# Tuning a minibinder against an HTH cro/C1-type domain-containing protein

The target is an HTH cro/C1-type domain-containing protein.

Target sequence: MTADLKPIRNEADYDAALGEVGRLWGAKSGTLDGDRLDVLATLIDAYEAKHHPIDPPDPVEAIRFRMEQQGLTRKDLEPMIGPRNRVADVLNRKRGLSIDMIRQLHDGLGISAEVLIRPSRMDKVA

Starting binder: MKEKLYYVYAIFEPRKEDGRKPIWLPLGRVPESKIERQKERLRRRAFREKKQGYDLVRIEAKPAN

Predicted structure:
Amino acid sequence: MTADLKPIRNEADYDAALGEVGRLWGAKSGTLDGDRLDVLATLIDAYEAKHHPIDPPDPVEAIRFRMEQQGLTRKDLEPMIGPRNRVADVLNRKRGLSIDMIRQLHDGLGISAEVLIRPSRMDKVA
Amino acid sequence: MKEKLYYVYAIFEPRKEDGRKPIWLPLGRVPESKIERQKERLRRRAFREKKQGYDLVRIEAKPAN
Repeated sequence: MTADLKPIRNEADYDAALGEVGRLWGAKSGTLDGDRLDVLATLIDAYEAKHHPIDPPDPVEAIRFRMEQQGLTRKDLEPMIGPRNRVADVLNRKRGLSIDMIRQLHDGLGISAEVLIRPSRMDKVA
Repeated sequence: MKEKLYYVYAIFEPRKEDGRKPIWLPLGRVPESKIERQKERLRRRAFREKKQGYDLVRIEAKPAN
């Protein structure tokens, strides 16, 4: 390990960076080690986004899970999505989310916008 | 052959009480053997969310349906 930072360009660099993060874990924000940890985490996140992407759930999965967590019914979604037919279409993957629906769902259910803007799987029409 | 799946998600709360709401960030369904690795990725993300004024409050794993 060196004091100099360098890009993560391959799996060997990535593995080394993960090891360094492990060593620095727990460092407080605003300290030298905390600043180093912050930079390394940012570099690792960039590499992971490109080479080891995580697929979050699609928007419908996220909405259904959130409804279960909060004890919500389909009627509770109407202020955010529209009439009951539209809610059913969204939940049955027959209709995607508009930008307005995404905003309303984010504000109303707290779901991260990055999850809501992902493409919905729409191939379940049978 | 199929490993049990867990729905893993993080909860972030705004550091300042300025009307912003908590953020629920689901990671999706995660094999049981990978849960700790995904939690570590979420903890690393917490440094970025601190710059945006959010603190990681907790990470939960719930059996997937």

Every structure and binding effect described here is a computed prediction, not a measurement.

Step 1. What does p.Tyr7Phe/p.Arg41Lys do to the binder? Its Tyr7, on the first strand, rests against target Phe65, and its helix residue Arg41 forms a salt bridge with target Glu48. Result: Predicted affinity increases, and this variant becomes the baseline for further substitutions. Phe7 keeps the Phe65 contact, while Lys41 only grazes target Asp45 and Glu48. Binder Arg37 gains a hydrogen bond to target His52, and binder Arg44 pairs with Asp45 while leaving target Val21. These new polar contacts may explain the gain, but neither substitution can be credited alone.

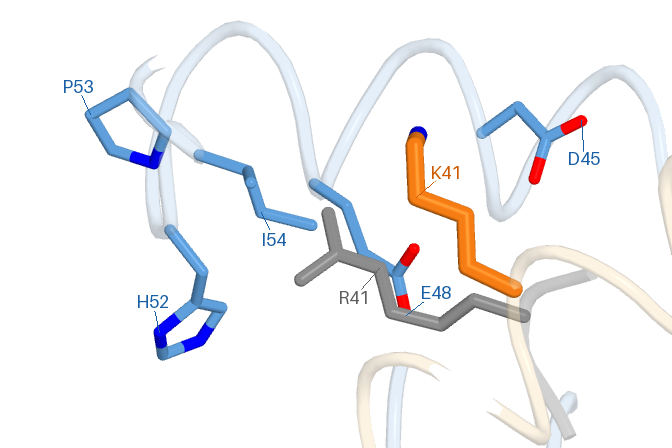
Binder p.Arg41Lys, with the old side chain in gray, the new in orange, and target residues including Asp45, Glu48 and His52 in blue. The close-ups each come from a single predicted structure, whose polar contacts are dashed; the text follows the consensus of the predictions, so the two can differ.

Step 2. How does p.Leu25Asn fare? Leu25, on the binder's second strand, lies against target Ser112. Result: Predicted affinity decreases, so leucine stays. Asn25 still reaches Ser112, but binder Pro26 loses touch with target Pro57. A polar amide probably supports the local packing less well than leucine does.

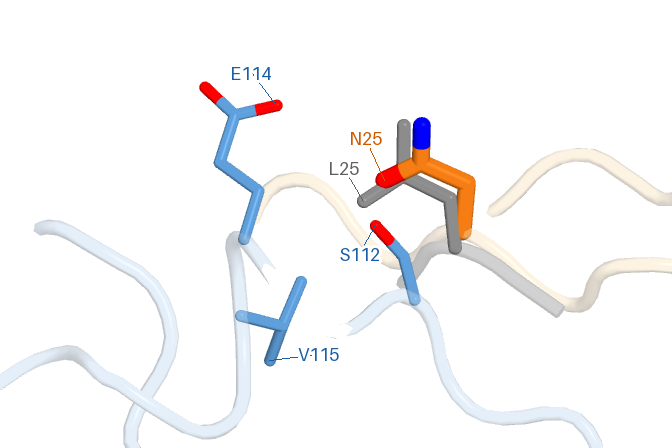
Binder p.Leu25Asn beside target Ser112, Glu114 and Val115.

Step 3. What happens with p.Arg45Ala? Arg45 extends from the binder's helix to form a salt bridge with target Glu114. Result: The substitution decreases predicted affinity and is dropped. Ala45 makes no lasting contact, binder Arg44 leaves target Ile44, and binder Lys51 loses its bridge to target Asp38. The missing charge pair is a likely cause, since alanine is short and neutral.

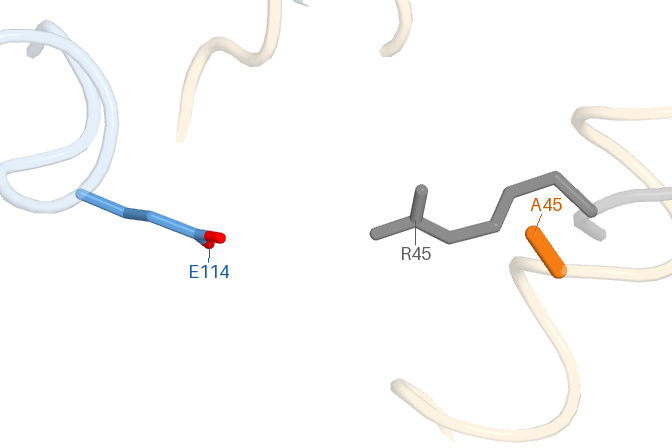
Binder p.Arg45Ala with target Glu114.

Step 4. What about p.Phe7Ile/p.Pro26Met? Binder Phe7 touches target Phe65, and Pro26, on the second strand, sits against target Pro57 and Val115. Result: There is a decrease in predicted affinity, and the baseline stands. Ile7 still meets Phe65, and Met26 spreads across target Pro57, Ala62, Phe65, Arg66 and Ile111. However, the hydrogen bonds from binder Tyr9 to target Gln69 and binder Arg37 to target His52 disappear. The longer methionine may disturb its neighbors, though the loss of the ring at position 7 could also matter.

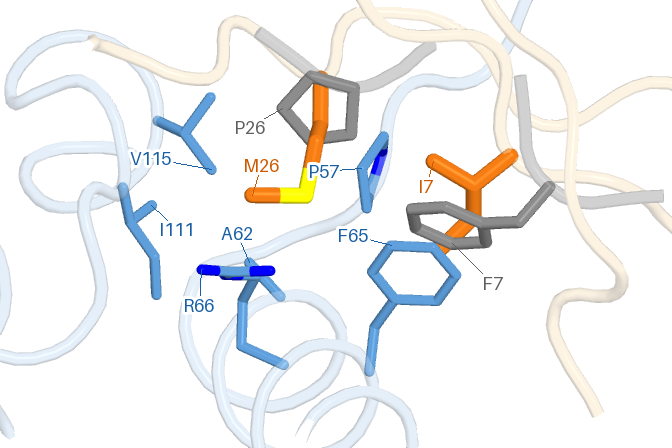
Binder p.Phe7Ile/p.Pro26Met among target Pro57, Phe65, Ile111 and Val115.

Step 5. How does the binder respond to p.Phe7Leu/p.Lys21Leu? Its Phe7 leans on target Phe65, and its loop residue Lys21 donates a hydrogen bond to the backbone of target Asp107. Result: Predicted affinity decreases sharply, and both substitutions are discarded. The variant cannot be placed reliably on the target. Leucine offers neither an aromatic ring nor a side-chain hydrogen bond, so either loss could be responsible.

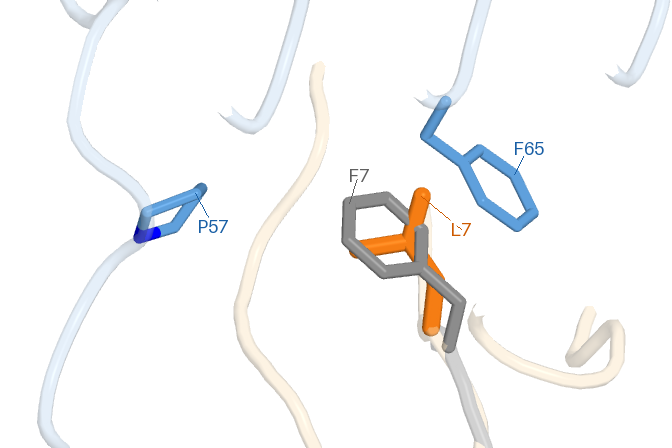
Binder p.Phe7Leu, overlaid on the baseline's pose, near target Pro57 and Phe65.

Step 6. What comes of p.Arg58Lys/p.Lys62Glu, on the binder's third strand? Arg58 has no stable partner on the target, and Lys62 just brushes target Phe65. Result: The pair increases predicted affinity and joins the baseline. Lys58 stays out of contact, while Glu62 settles against Phe65. Binder Val30 now meets target Ile54, and binder Lys41 forms a salt bridge with target Asp45. A closer overall fit may be the reason, although the two substitutions' shares are unknown.

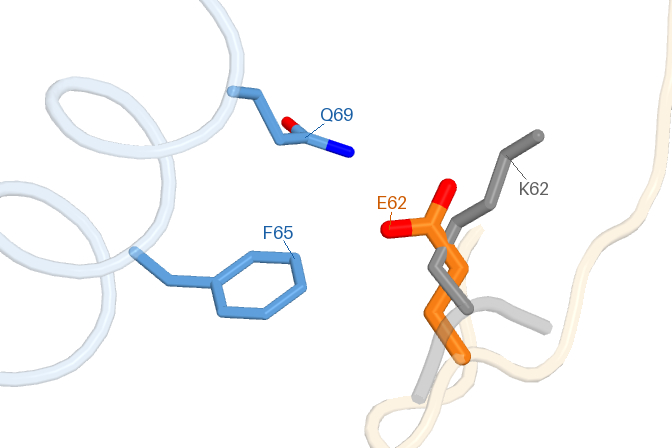
Binder p.Lys62Glu next to target Phe65 and Gln69.

Step 7. What is the effect of p.Pro26Val/p.Phe47Val? Binder Pro26 contacts target Pro57 and Val115, while Phe47, on the helix, nestles among target Trp25, Gly34, Leu37 and Asp38. Result: A large decrease in predicted affinity leaves the baseline in place. No dependable bound arrangement emerges. Valine lacks both proline's backbone constraint and phenylalanine's broad surface, so packing may suffer at either site.

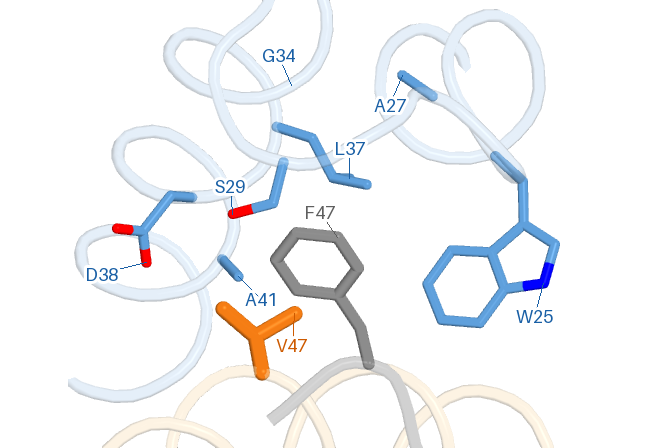
Binder p.Phe47Val with target Trp25, Gly34, Leu37 and Asp38.

Step 8. Where does p.Leu25Ser/p.Glu62His lead? Binder Leu25 lies against target Ser112 and Glu114, and binder Glu62 against target Phe65. Result: Predicted affinity decreases, and neither is kept. Ser25 scarcely reaches Ser112, His62 has no persistent contact, and the bridge from binder Lys41 to target Asp45 is gone. As in step 2, a polar residue may be a poor replacement for Leu25, though the histidine could contribute.

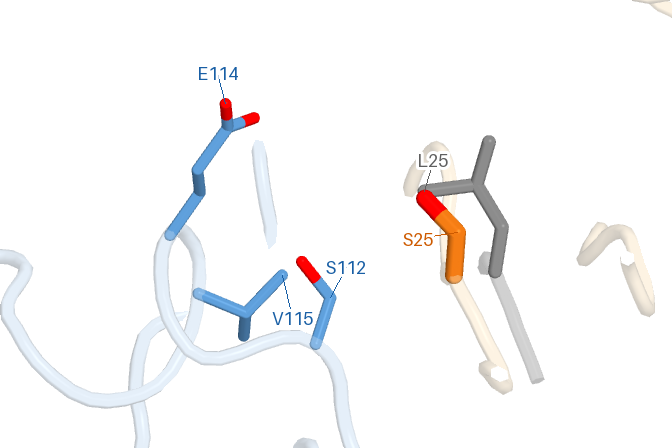
Binder p.Leu25Ser facing target Ser112, Glu114 and Val115.

Step 9. What follows from p.Trp24His/p.Lys51Ala? Trp24, on the binder's second strand, touches target Ala62, Phe65, Arg66 and Ile111 and hydrogen bonds to target Gln69, while its backbone pairs with that of target Gly110 and Ser112. Binder Lys51 bridges from the helix to target Asp38. Result: Predicted affinity decreases steeply, and the variant is set aside. Its position on the target is too uncertain to assign contacts. Histidine probably cannot fill the space of tryptophan's larger ring system, and alanine removes a charge pair at the same time.

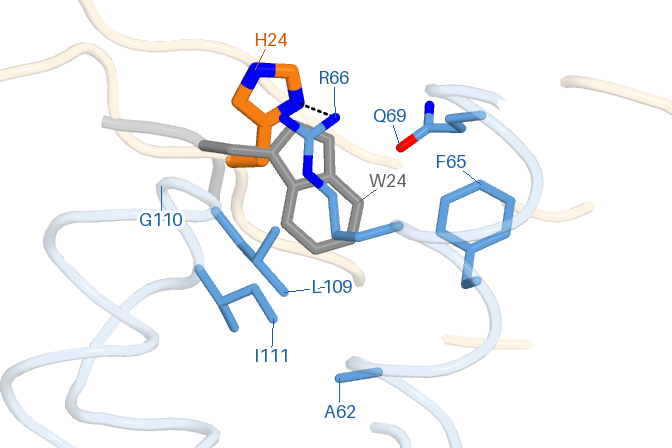
Binder p.Trp24His among target Ala62, Phe65, Arg66, Gln69 and Ile111.

Step 10. How does p.Arg37Glu/p.Phe47Asn play out on the binder's helix? Arg37 hydrogen bonds to target Tyr14 and His52, and Phe47 covers the patch around target Trp25 and Leu37. Result: The pair greatly decreases predicted affinity and is not retained. The binder shifts, and neither new residue holds a contact. Binder Leu27 meets target Ile54 in place of binder Val30 and Gln38, and Lys41 loses target Asp45. Reversing a charge near an acidic surface and removing a hydrophobic ring are both plausible causes.

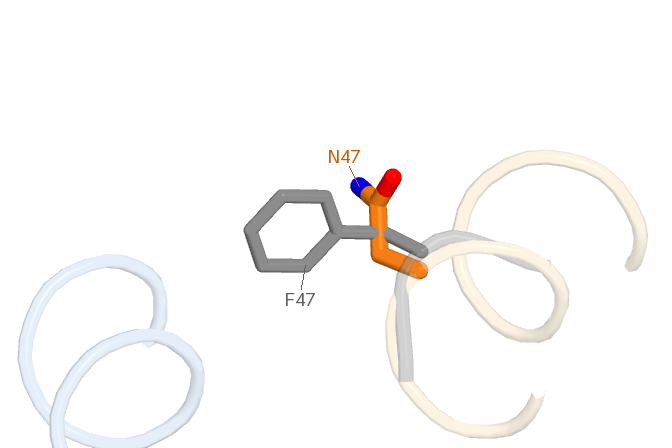
Binder p.Phe47Asn, with the baseline overlaid on the variant's pose and no target residue near enough to draw.

Step 11. What does p.Lys34Glu bring? Lys34, on the binder's helix, rests on target Ile54. Result: Predicted affinity increases, and Glu34 enters the baseline. It only skims Ile54, so the contacts do not explain the gain.

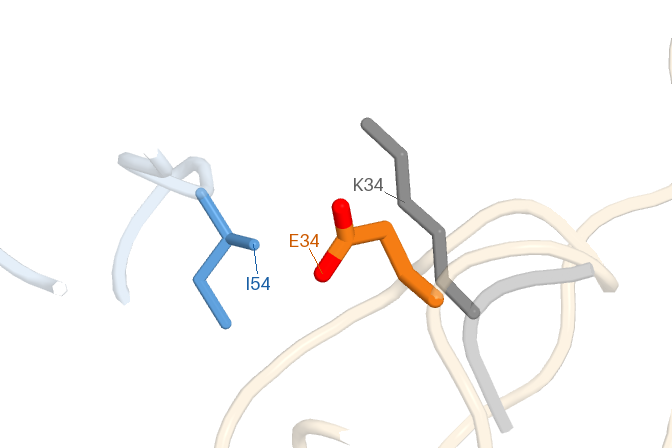
Binder p.Lys34Glu near target Ile54.

Step 12. What happens under p.Leu27Gln/p.Asn65Arg? Leu27, on the binder's second strand, lightly touches the target loop from Ile54 to Pro57, and the binder's terminal Asn65 has no regular partner. Result: With predicted affinity decreasing, the baseline is unchanged. Gln27 brushes much the same loop, Arg65 remains free, and binder Lys41 loses its bridge to target Asp45. That loss, or a polar group beside a largely nonpolar loop, may account for the decline.

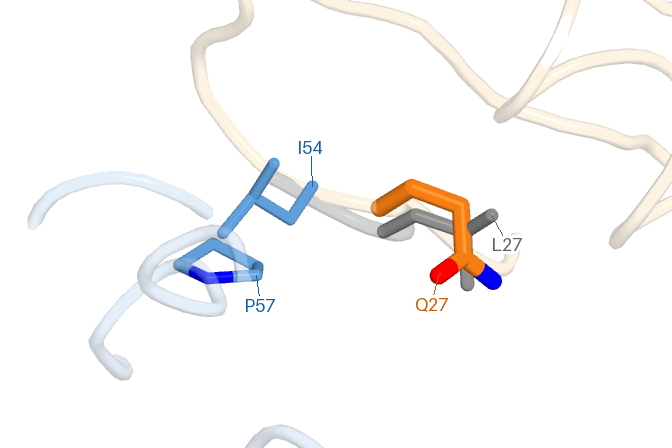
Binder p.Leu27Gln alongside target Ile54 and Pro57.

Step 13. How does p.Gln38Ile/p.Phe47Leu compare? On the binder's helix, Gln38 touches target Ile54, and Phe47 touches target Gly34, Leu37 and Asp38. Result: Predicted affinity is about the same, so the baseline stays. Ile38 keeps the Ile54 contact, and Leu47 sits against target Trp25 and Leu37. Binder Lys41 gains target Glu48 and Ile54, while binder Val30 loses Ile54 and binder Arg37 loses its Glu48 contact and its hydrogen bond to target His52. Leucine may be large and hydrophobic enough for this patch, or gains and losses may cancel.

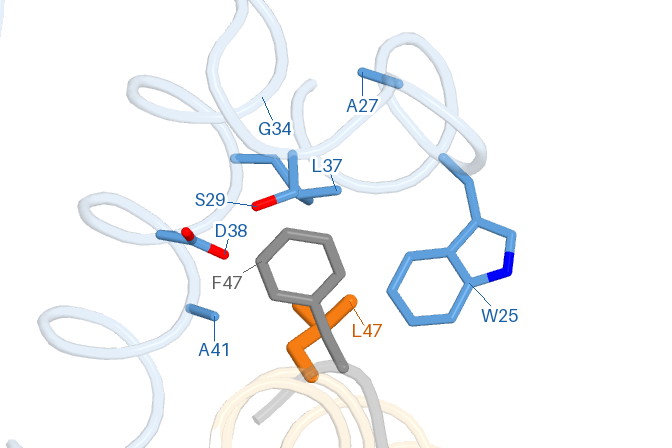
Binder p.Phe47Leu beside target Trp25, Gly34, Leu37 and Asp38.

Step 14. And p.Leu27Met/p.Gln38Phe? Binder Leu27 grazes target Ile54 through Pro57, and binder Gln38 rests on Ile54. Result: Predicted affinity decreases markedly, and the pair is dropped. Met27 remains at the loop's edge, and Phe38 meets Ile54. Binder Val30 and Arg37 lose the same contacts as in step 13, and Lys41 again pairs with target Glu48, so the contacts do not explain the much poorer outcome.

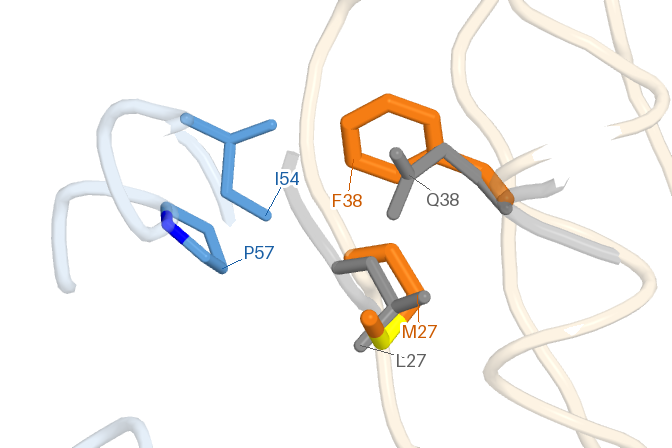
Binder p.Leu27Met/p.Gln38Phe with target Ile54 and Pro57.

Step 15. What does p.Pro22Asp/p.Ile23Arg do? The binder's loop residue Pro22 just reaches target Gly110, and Ile23, on the second strand, lies against target Ser112. Result: Predicted affinity holds roughly steady, and neither substitution is adopted. Asp22 and Arg23 make the same contacts as their predecessors, suggesting that this part of the interface tolerates charged side chains, at least as a pair.

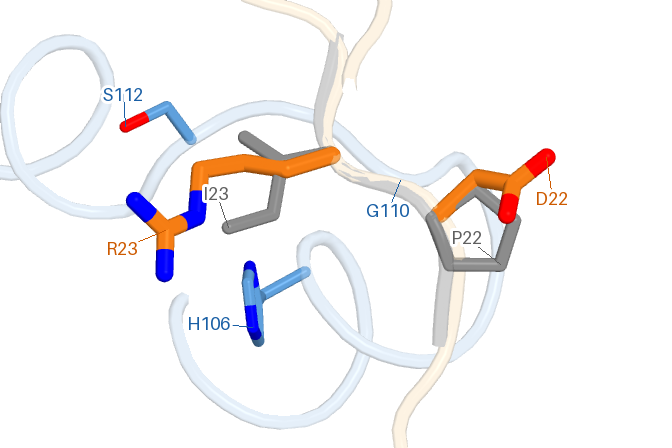
Binder p.Pro22Asp/p.Ile23Arg near target His106, Gly110 and Ser112.

Step 16. How does p.Val57Ala turn out? Val57, on the binder's third strand, makes no sustained target contact. Result: Predicted affinity is essentially unchanged, and valine stays. Ala57 does not engage the target either, which probably explains the indifference.

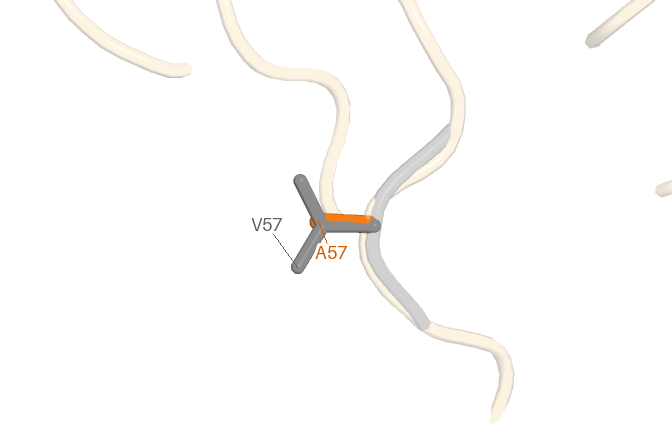
Binder p.Val57Ala, with no target residue close enough to show.

Step 17. What comes of p.Tyr9Phe/p.Leu56Val? Tyr9, on the binder's first strand, touches target Phe65 and hydrogen bonds to target Gln69, while Leu56, on the third, has no stable target contact. Result: An increase in predicted affinity carries both into the baseline. Phe9 rests on Gln69 without the hydrogen bond, Val56 makes no lasting contact, and binder Glu62 leaves Phe65. The tyrosine hydroxyl appears dispensable, but the contacts reveal neither why the pair helps nor which substitution matters.

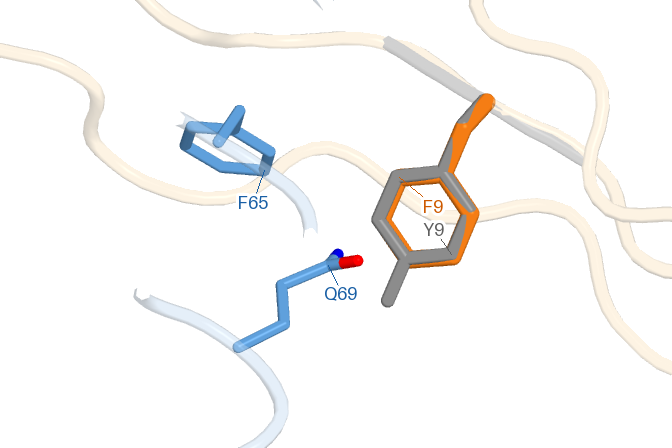
Binder p.Tyr9Phe beside target Phe65 and Gln69.

The best design is the one from step 17, with a predicted affinity far above that of the starting binder and a confidently modelled interface. It carries p.Tyr7Phe/p.Tyr9Phe/p.Lys34Glu/p.Arg41Lys/p.Leu56Val/p.Arg58Lys/p.Lys62Glu.

Final binder: MKEKLYFVFAIFEPRKEDGRKPIWLPLGRVPESEIERQKEKLRRRAFREKKQGYDVVKIEAEPAN

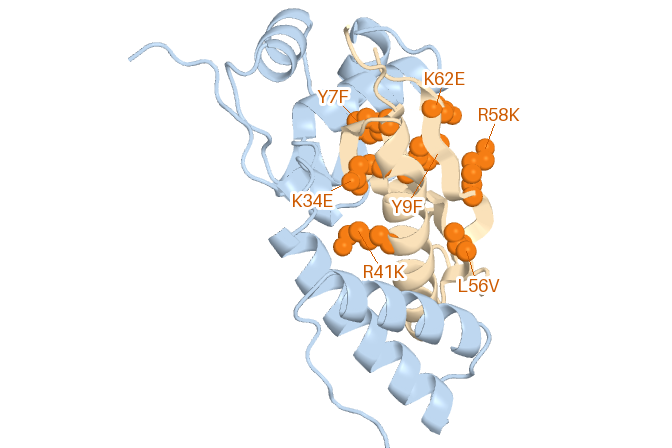
The final complex, with the target in pale blue, the binder in pale orange and the side chains that differ from the start as orange spheres.

What does this target want from a binder? On the binder's strands, the predictions favor aromatic and nonpolar side chains: Phe7 and Phe9 by target Phe65 and Gln69, Trp24 against the same helix with its backbone paired to target Gly110 and Ser112, Leu25 on Ser112, and Pro26 against target Pro57 and Val115.

Along the binder's helix, they favor long, positive side chains facing the target's acids: Lys41, Arg44 and Arg48 toward target Asp45, Arg45 toward target Glu114, and Lys51 toward target Asp38. Binder Arg37 adds hydrogen bonds to target Tyr14 and His52, although position 34 does better with glutamate than lysine. Position 47 appears to suit a sizeable hydrophobic residue, phenylalanine or perhaps leucine, against target Leu37.

The clearest things to avoid, by these predictions, are asparagine at binder position 25 and alanine at 45. Evidence from paired substitutions also cautions against aliphatic residues at 7, small or polar ones at 47, an acid at 37, phenylalanine at 38, and replacing Trp24, Pro26 or Leu27.